Editing a minibinder against a PKD domain-containing protein

The starting design is a helical minibinder of 64 residues that lays its second and third helices across the strands of a PKD domain-containing protein from Bowdeniella. All structures and effects described here come from a computational model: they are plausible predictions that no experiment has checked.

Target, possibly one domain of the protein: MAKGELLIQPDQGRHTVNMPVIVATTARQHVVSGDLLGFAFHVRFTPVSHTFTYDDGSPPYVTGDPNTPYPNQRFWHEWWTIGDKTISVTTTWSGAYQVAGSAWVEVPGTLETTVSSEPQRVDEYHILLTDPDKATGGKHHDTDYDWLKGTPLDPHNQP

Starting binder: QDVVIEDEEEVEEEMEGLDEEEREDVRSIGRMARRIARHLYRRFGLIVSLRELRRQMRRAFDLQ

Predicted structure:
């Protein structure tokens, strides 16, 4: 998608308060081509800034950097409140055009496009630990094998 | 000479079925299209359809 998509980590739409969320945009320079009055016509759009918002009352974060996903992230956010949050990135674009193979001509002013996430669920970490339906989610080790492993009683050593 | 060249059209019809975020994107594209149309007129003497220019520029952002 030419106006960019959000790359959000963790990527399942669920998060924990006080833990990092990493957001990057895929918005990049691109050209659209067509014709006007029979002349070849091209418009080039170039990102000049991105504004990240996290729907938690924090100030918008304005940067020229689209970010990178984990593990090379340049910045991240931490939500301090629970609830459903919408992440948004507004990219500010400069433009230039070219007619009939002439030099590119810069256009004064900018335009903005916005991409928003699906709702992101932010919870306390202890909520997951106190779910009675999940209290039995331990992994059963094969205790008959684990402590026998490498001993003469190990069933995998029996002929 | 400061001549504004506009091909008037109903932007609301172009925004049918769009959510508010998409509508703001279309408005922003429209403002840039008007700047380009003015620039094409002043620099090259070209008079272009603003509707057609907006249509071509919306393709740049896949707003369909």
């Amino acid at each position: 998608m030419a106006k960019g998509e959000l790359l959000i980590q963790p990527d399942q739409g669920r998060h924990t308060v006080n833990m990092p969320v990493i957001v990057a945009t895929t918005a990049r320079q691109h050209v659209v081509s067509g014709d006007l009055l029979g002349f070849a016509f091209h418009v080039r759009f170039t990102p000049v800034s991105h504004t990240f918002t996290y729907d938690d009352g924090s100030p918008p974060y304005v940067t020229g950097d689209p970010n990178t996903p984990y593990p090379n992230q340049r910045f991240w956010h931490e939500w301090w409140t629970i609830g459903d949050k919408t992440i948004s990135v507004t990219t500010t674009w400069s433009g230039a055009y070219q007619v009939a193979g002439s030099a590119w001509v810069e256009v004064p002013g900018t335009l903005e496009t916005t991409v928003s996430s699906e709702p992101q669920r932010v919870d306390e970490y202890h909520i997951l630990l106190t779910d009675p339906d999940k209290a039995t989610g331990g992994k059963h080790h094969d205790t008959d094998y684990d402590w026998l492993k490498g001993t003469p009683l190990d069933p995998h050593n029996q002929p | 000479q400061d001549v504004v060249i506009e091909d008037e059209e109903e932007v609301e019809e172009e925004m049918e079925g769009l959510d508010e975020e998409e509508r703001e994107d279309v408005r922003s594209i429209g403002r840039m299209a008007r700047r380009i149309a003015r620039h094409l007129y002043r620099r090259f003497g070209l008079i272009v359809s603003l509707r057609e220019l907006r249509r071509q520029m919306r393709r740049a952002f896949d707003l369909q």

On helix 2, binder Glu21, Asp25, Ser28 and Arg35 hydrogen-bond to the target backbone between Thr110 and Ser116, while Met32, Ile36, Leu40 and Phe44 supply nonpolar contacts. On helix 3, binder Phe61 nestles among target Lys3, His30, Phe45, Trp93, Leu111 and Thr113. Each variant is made from the current lead, initially this design, and compared with it.

The first variant combines R35N and F61S, and the predicted effect is negative. The binder can no longer be placed reliably. Serine probably leaves the Phe61 site unfilled, though shortening Arg35, which bonds to target Thr110, may also contribute. Neither edit is kept.

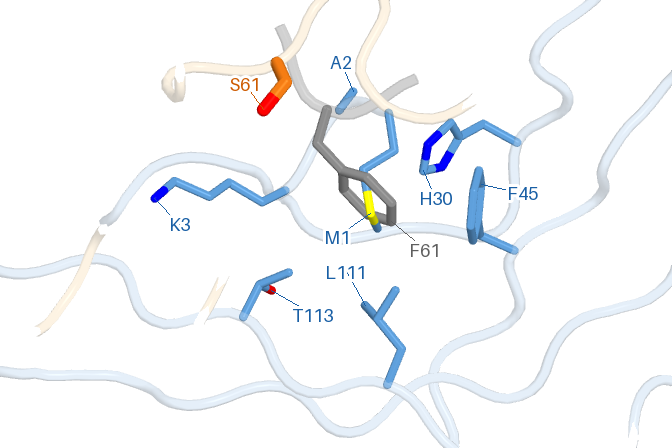
F61S near target His30, Phe45 and Leu111, with the old side chain gray, the new one orange and target residues blue. In every panel, a dashed line is a polar contact in that particular model; the discussion ignores those that don't recur across predictions.

For E21R with F44Y, the predicted effect is positive. Binder Arg21 keeps contact with target Thr114 and a hydrogen bond to Ser116, but gives up Val115 and the Ser116 backbone bond. Binder Tyr44 rests against target Tyr97, as phenylalanine does. These contacts do not explain the gain. The variant becomes the current lead.

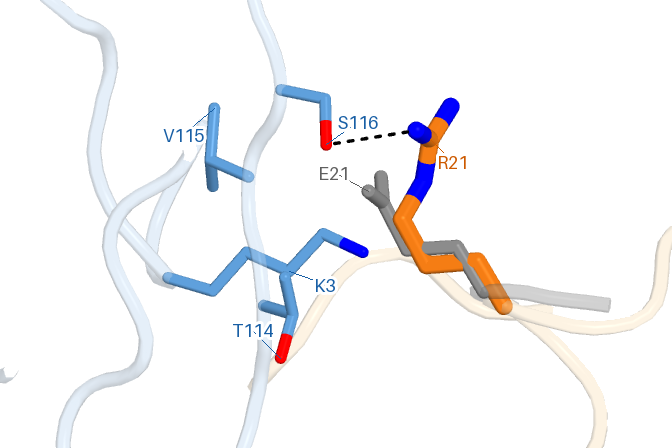
E21R beside target Thr114, Val115 and Ser116.

M32L has a strongly negative predicted effect. Binder Met32 lies against target Val107, Thr110 and Leu111, whereas the leucine variant finds no dependable placement. Branched leucine may fit less readily than flexible methionine in this particular design, and Met32 stays.

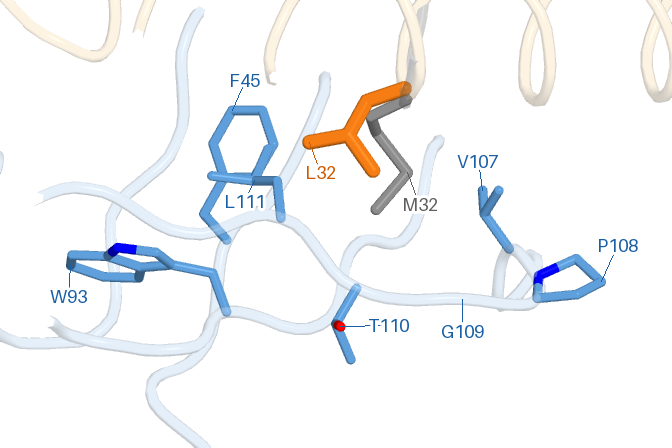
M32L overlaid on the earlier design's pose, near target Val107, Thr110 and Leu111.

Pairing D25E with I29T also gives a large negative predicted effect. Binder Asp25 forms a salt bridge with target Lys3 and bonds to the Thr114 backbone, while binder Ile29 only grazes target Leu111. The variant's position is uncertain. Glutamate keeps the charge but may be too long, or threonine may unsettle the helix. Both are dropped.

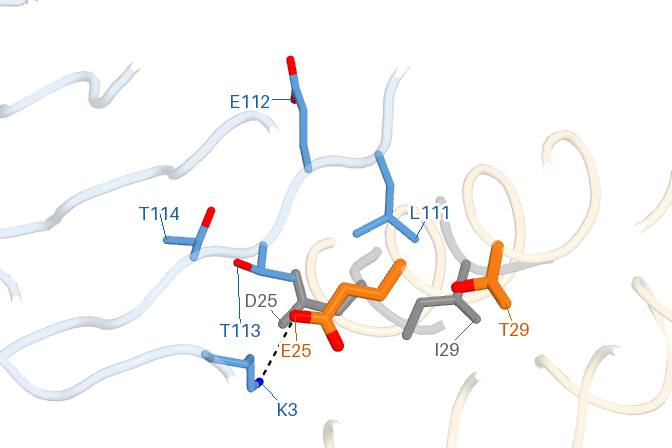
D25E and I29T near target Lys3, Leu111 and Thr114.

Next comes Q56L on helix 3, whose predicted effect is strongly positive. Glutamine's hydrogen bond to the target Asp35 backbone gives way to leucine packing against target Val32, Ser33 and Phe41. Binder Leu40 also gains target Phe41, while binder Arg59 loses target Val32. Covering this largely nonpolar patch seems worth more than the hydrogen bond, and Leu56 joins the current lead.

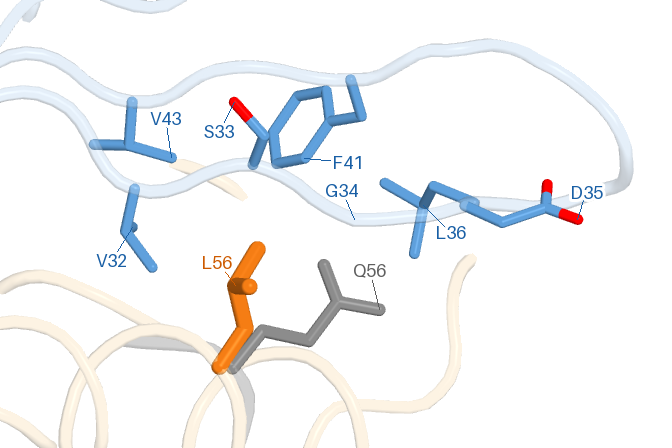
Q56L among target Val32, Ser33, Asp35 and Phe41.

On this background, M32L is predicted to be roughly neutral. Leucine retains only target Leu111 of methionine's partners, binder Ser28 now touches it too, and binder Arg35 loses its bond to target Thr110. Leu56 perhaps anchors the binder well enough to absorb an edit that was costly before. The current lead stands.

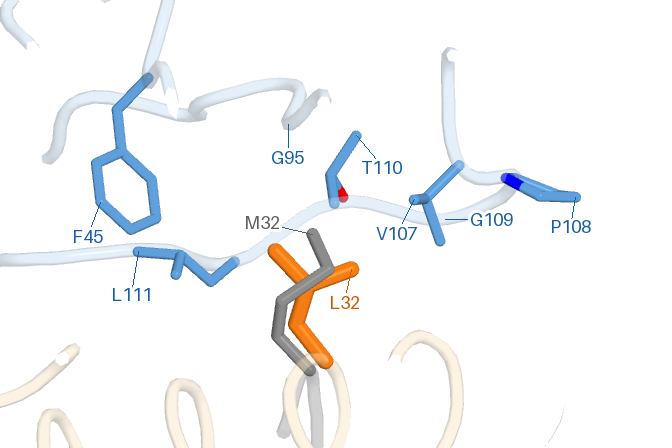
M32L beside target Val107, Thr110 and Leu111.

With D25N and L56Y, the predicted effect is strongly negative. Uncharged binder Asn25 keeps the bond to target Thr114 but loses the salt bridge. Binder Tyr56 keeps leucine's partners and adds hydrogen bonds to the backbone of target Ser33, Gly34 and Phe41, while binder Arg59 loses its own bond to Ser33. Extra contacts need not mean improvement: the lost charge, the bulkier ring or both may outweigh them. Neither edit survives.

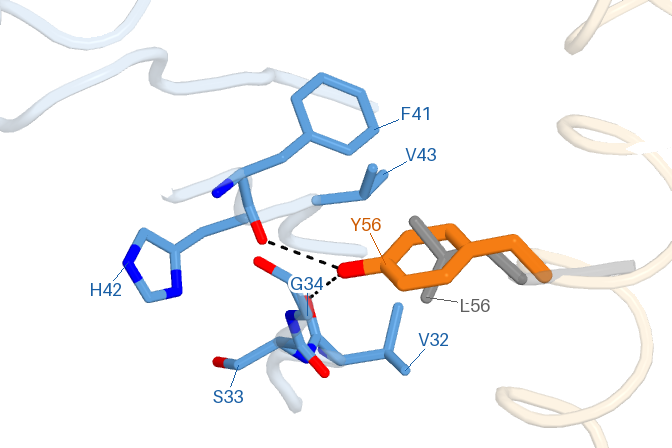
L56Y near target Val32, Ser33, Gly34 and Phe41.

L56W with R59H likewise has a strongly negative predicted effect. Tryptophan extends to target Val43, but histidine gives up the bond to target Ser33. Binder Ala60 loses its hold on target His30 and Phe45, and binder Asp62 its bond to target Ala2. The large ring may lever the helix end away, although the loss of arginine could also be responsible. The pair is discarded.

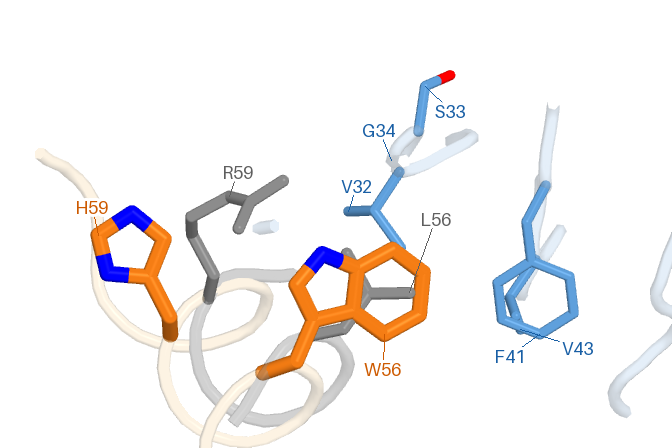
L56W and R59H near target Val32, Ser33, Phe41 and Val43.

The predicted effect of D25N with R35N is negative. Binder Asn25 loses the salt bridge and merely brushes the target strand. Binder Asn35 keeps a bond to the target Pro108 backbone but lacks arginine's contacts with target Gly109 and Thr110. Either edit could loosen helix 2, and neither is retained.

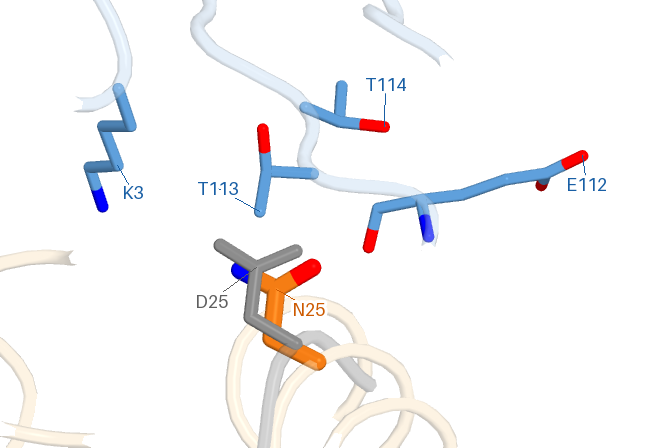
D25N beside target Lys3, Thr113 and Thr114.

L40F, on helix 2, comes out about neutral in the prediction. The ring adds target Leu37 and Val99 to leucine's partners, Phe41 and Tyr97. However, binder Leu53 and Leu56 lose target Phe41, and binder Tyr44 loses target Tyr97. Packing seems redistributed rather than improved, and Leu40 remains.

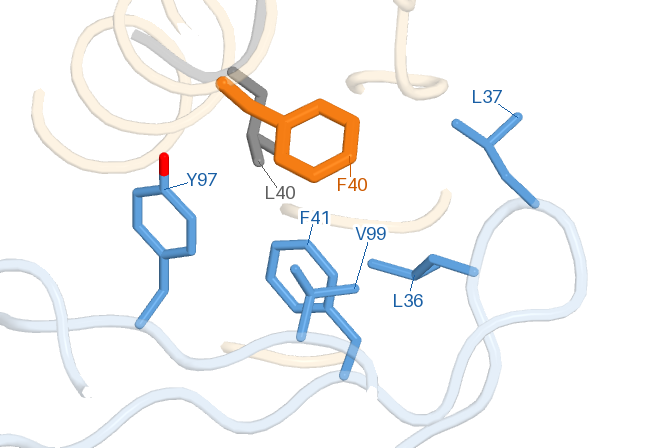
L40F among target Leu37, Phe41, Tyr97 and Val99.

Y44M also has an essentially neutral predicted effect. Late in helix 2, methionine touches target Val99 instead of Tyr97, suggesting that a ring is optional here. The current lead keeps tyrosine.

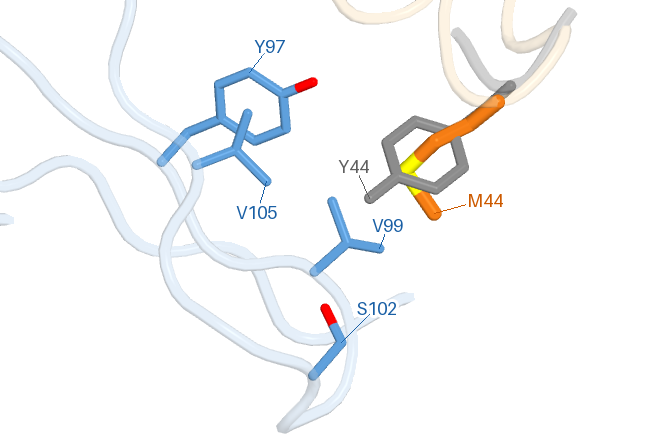
Y44M near target Tyr97 and Val99.

R21E and I36F together have a positive predicted effect. Restored binder Glu21 contacts target Thr114 and hydrogen-bonds to Ser116. Where binder Ile36 touches only target Val107, phenylalanine also spreads over target Val43, Gly95, Ala96 and Tyr97. Glycine's lack of a side chain plausibly leaves room for the ring, although the two edits' contributions cannot be separated. Both enter the current lead.

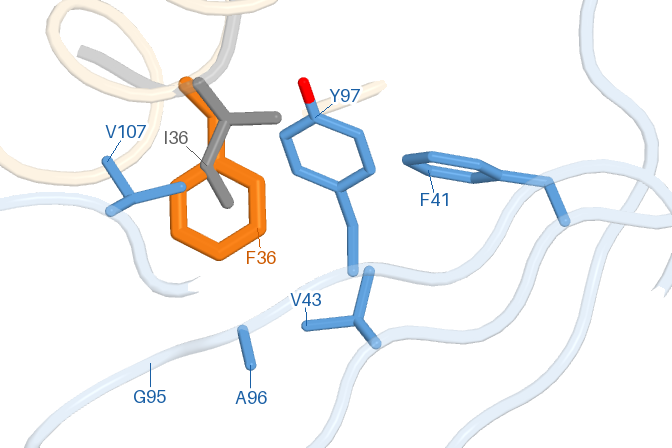
I36F among target Val43, Gly95, Tyr97 and Val107.

For M15T with M32L, the predicted effect is about neutral. Binder position 15, on helix 1, makes no persistent target contact either way, and Leu32 matches methionine's present partners, target Gly109, Thr110 and Leu111. Neither edit is adopted.

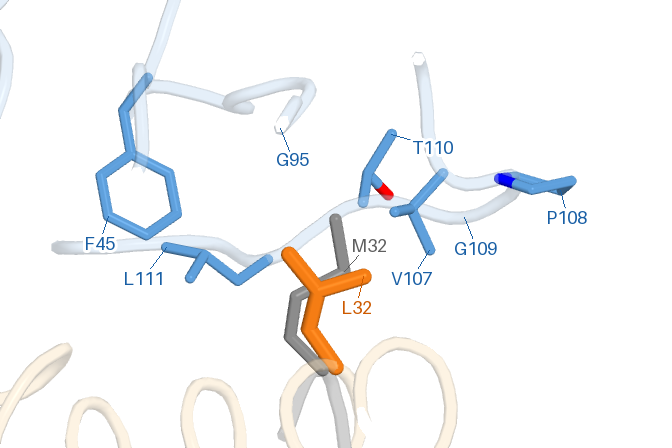
M32L beside target Gly109, Thr110 and Leu111.

Combining D19S with L40F is predicted to be near neutral too. Binder position 19 lies in a loop and stays out of the interface. Binder Phe40 trades target Leu36 for Val99 while keeping Phe41 and Tyr97, apparently an even exchange. The current lead is unchanged.

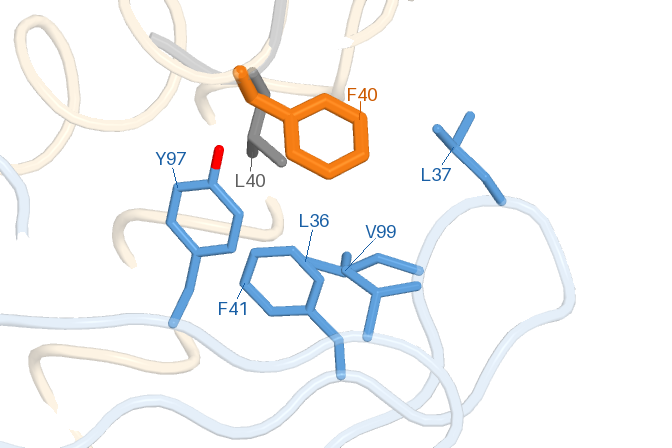
L40F near target Leu36, Phe41, Tyr97 and Val99.

M32L alone gives another broadly neutral prediction. Leucine keeps methionine's partners, and binder Ser28 gains target Leu111. Either side chain seems to serve in this setting, and methionine is carried forward.

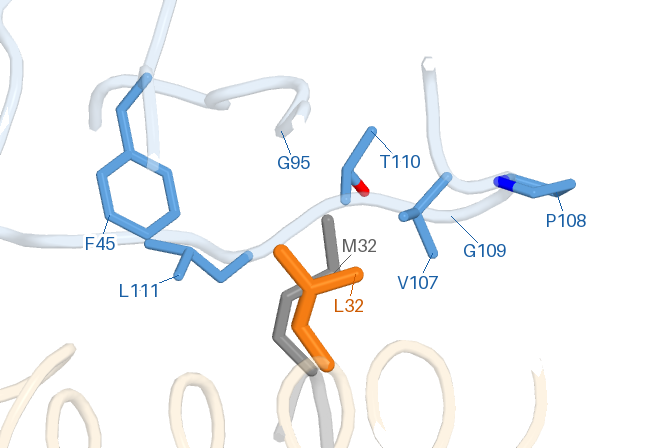
M32L with the target loop from Val107 to Thr110.

The predicted effect of R35Y is close to neutral. Tyrosine lies against target Gly109 just as arginine does, and binder Met32 gains target Phe45. Charge at binder position 35 appears dispensable in the current lead, which keeps Arg35.

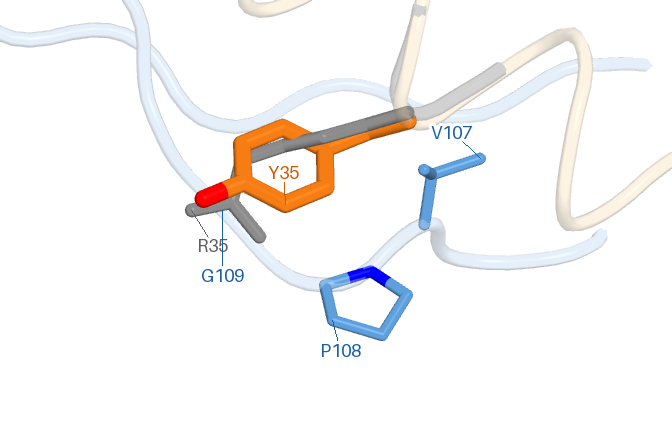
R35Y near target Pro108 and Gly109.

L46V, in the loop between helices 2 and 3, is also predicted to be about neutral. The shorter valine still reaches target Leu37, which may be all this position needs. Leucine stays.

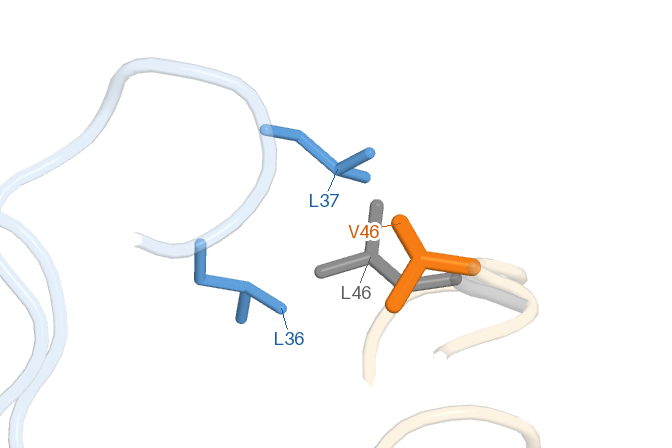
L46V beside target Leu36 and Leu37.

R35K with F61Y has a strongly negative predicted effect. The binder sits differently, with its Lys35 against target Leu37 rather than Gly109 and its Tyr61 making no lasting contact. The largely nonpolar site around binder Phe61 may not accept an added hydroxyl, though the lysine could share the blame. Both edits are dropped.

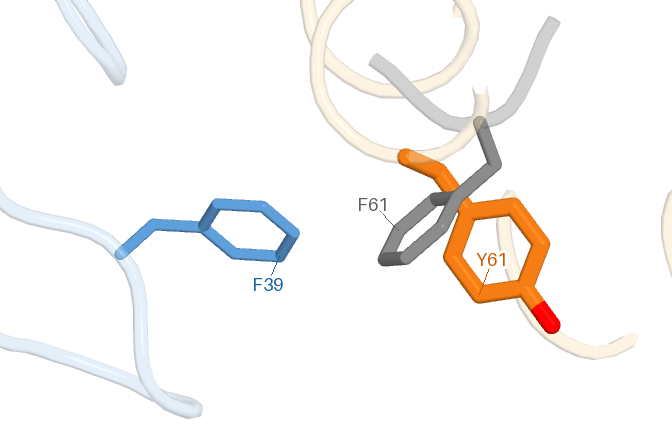
F61Y with target Phe39, the old binder overlaid on the new pose.

For D25N with A60I, the predicted effect is large and negative. Again the binder shifts, and its Asn25 disengages. Binder Ala60 normally tucks against target Val32 and Phe45, its backbone bonded to target His30, whereas isoleucine ends up at target Phe39, Val99 and Ala100. Crowding at the original site, the lost salt bridge or both could be responsible. The variant is set aside.

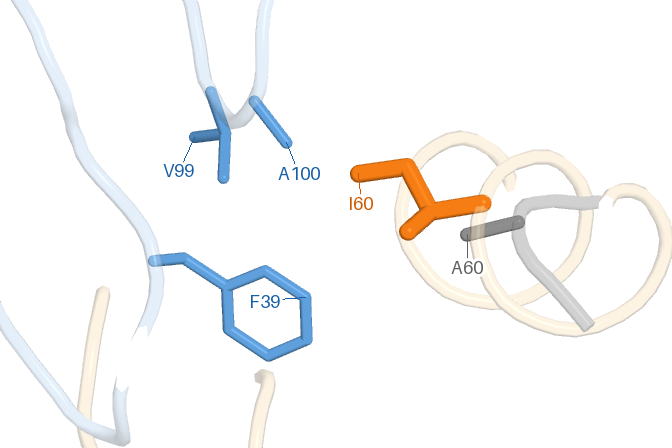
A60I with target Phe39, Val99 and Ala100, the old binder overlaid on the new pose.

The best design overall carries I36F, F44Y and Q56L, with binder position 21 back at glutamate. Relative to the start, the predicted effect is strongly positive, and the interface is modelled with confidence.

Final binder: QDVVIEDEEEVEEEMEGLDEEEREDVRSIGRMARRFARHLYRRYGLIVSLRELRRLMRRAFDLQ

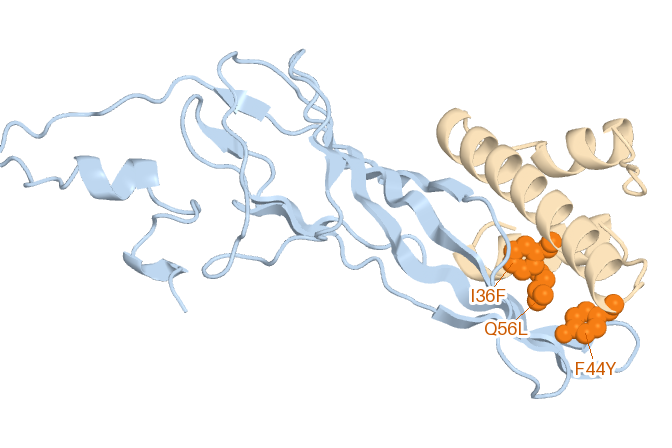
The final complex, with the target pale blue, the binder pale orange and side chains that differ from the start as orange spheres.

Against this target, the predictions favor well-fitted nonpolar side chains flanked by hydrogen bonds to the target backbone. The clearest preference is leucine over glutamine at binder position 56, covering target Val32 and Phe41. Paired edits suggest, less directly, keeping binder Phe36 over target Gly95 and Tyr97, binder Phe61 beside target Phe45 and Trp93, a small alanine at binder position 60, and binder Asp25 opposite target Lys3.

There is more freedom at binder positions 40, 44 and 46, which accept other largely nonpolar side chains, at 35, which accepts tyrosine, and at 32, which tolerates leucine once Leu56 is present. The predictions argue against large aromatics at binder position 56, serine or tyrosine at 61, isoleucine at 60, and lengthening or neutralizing Asp25, although each of these warnings rests on variants that also carry a second edit.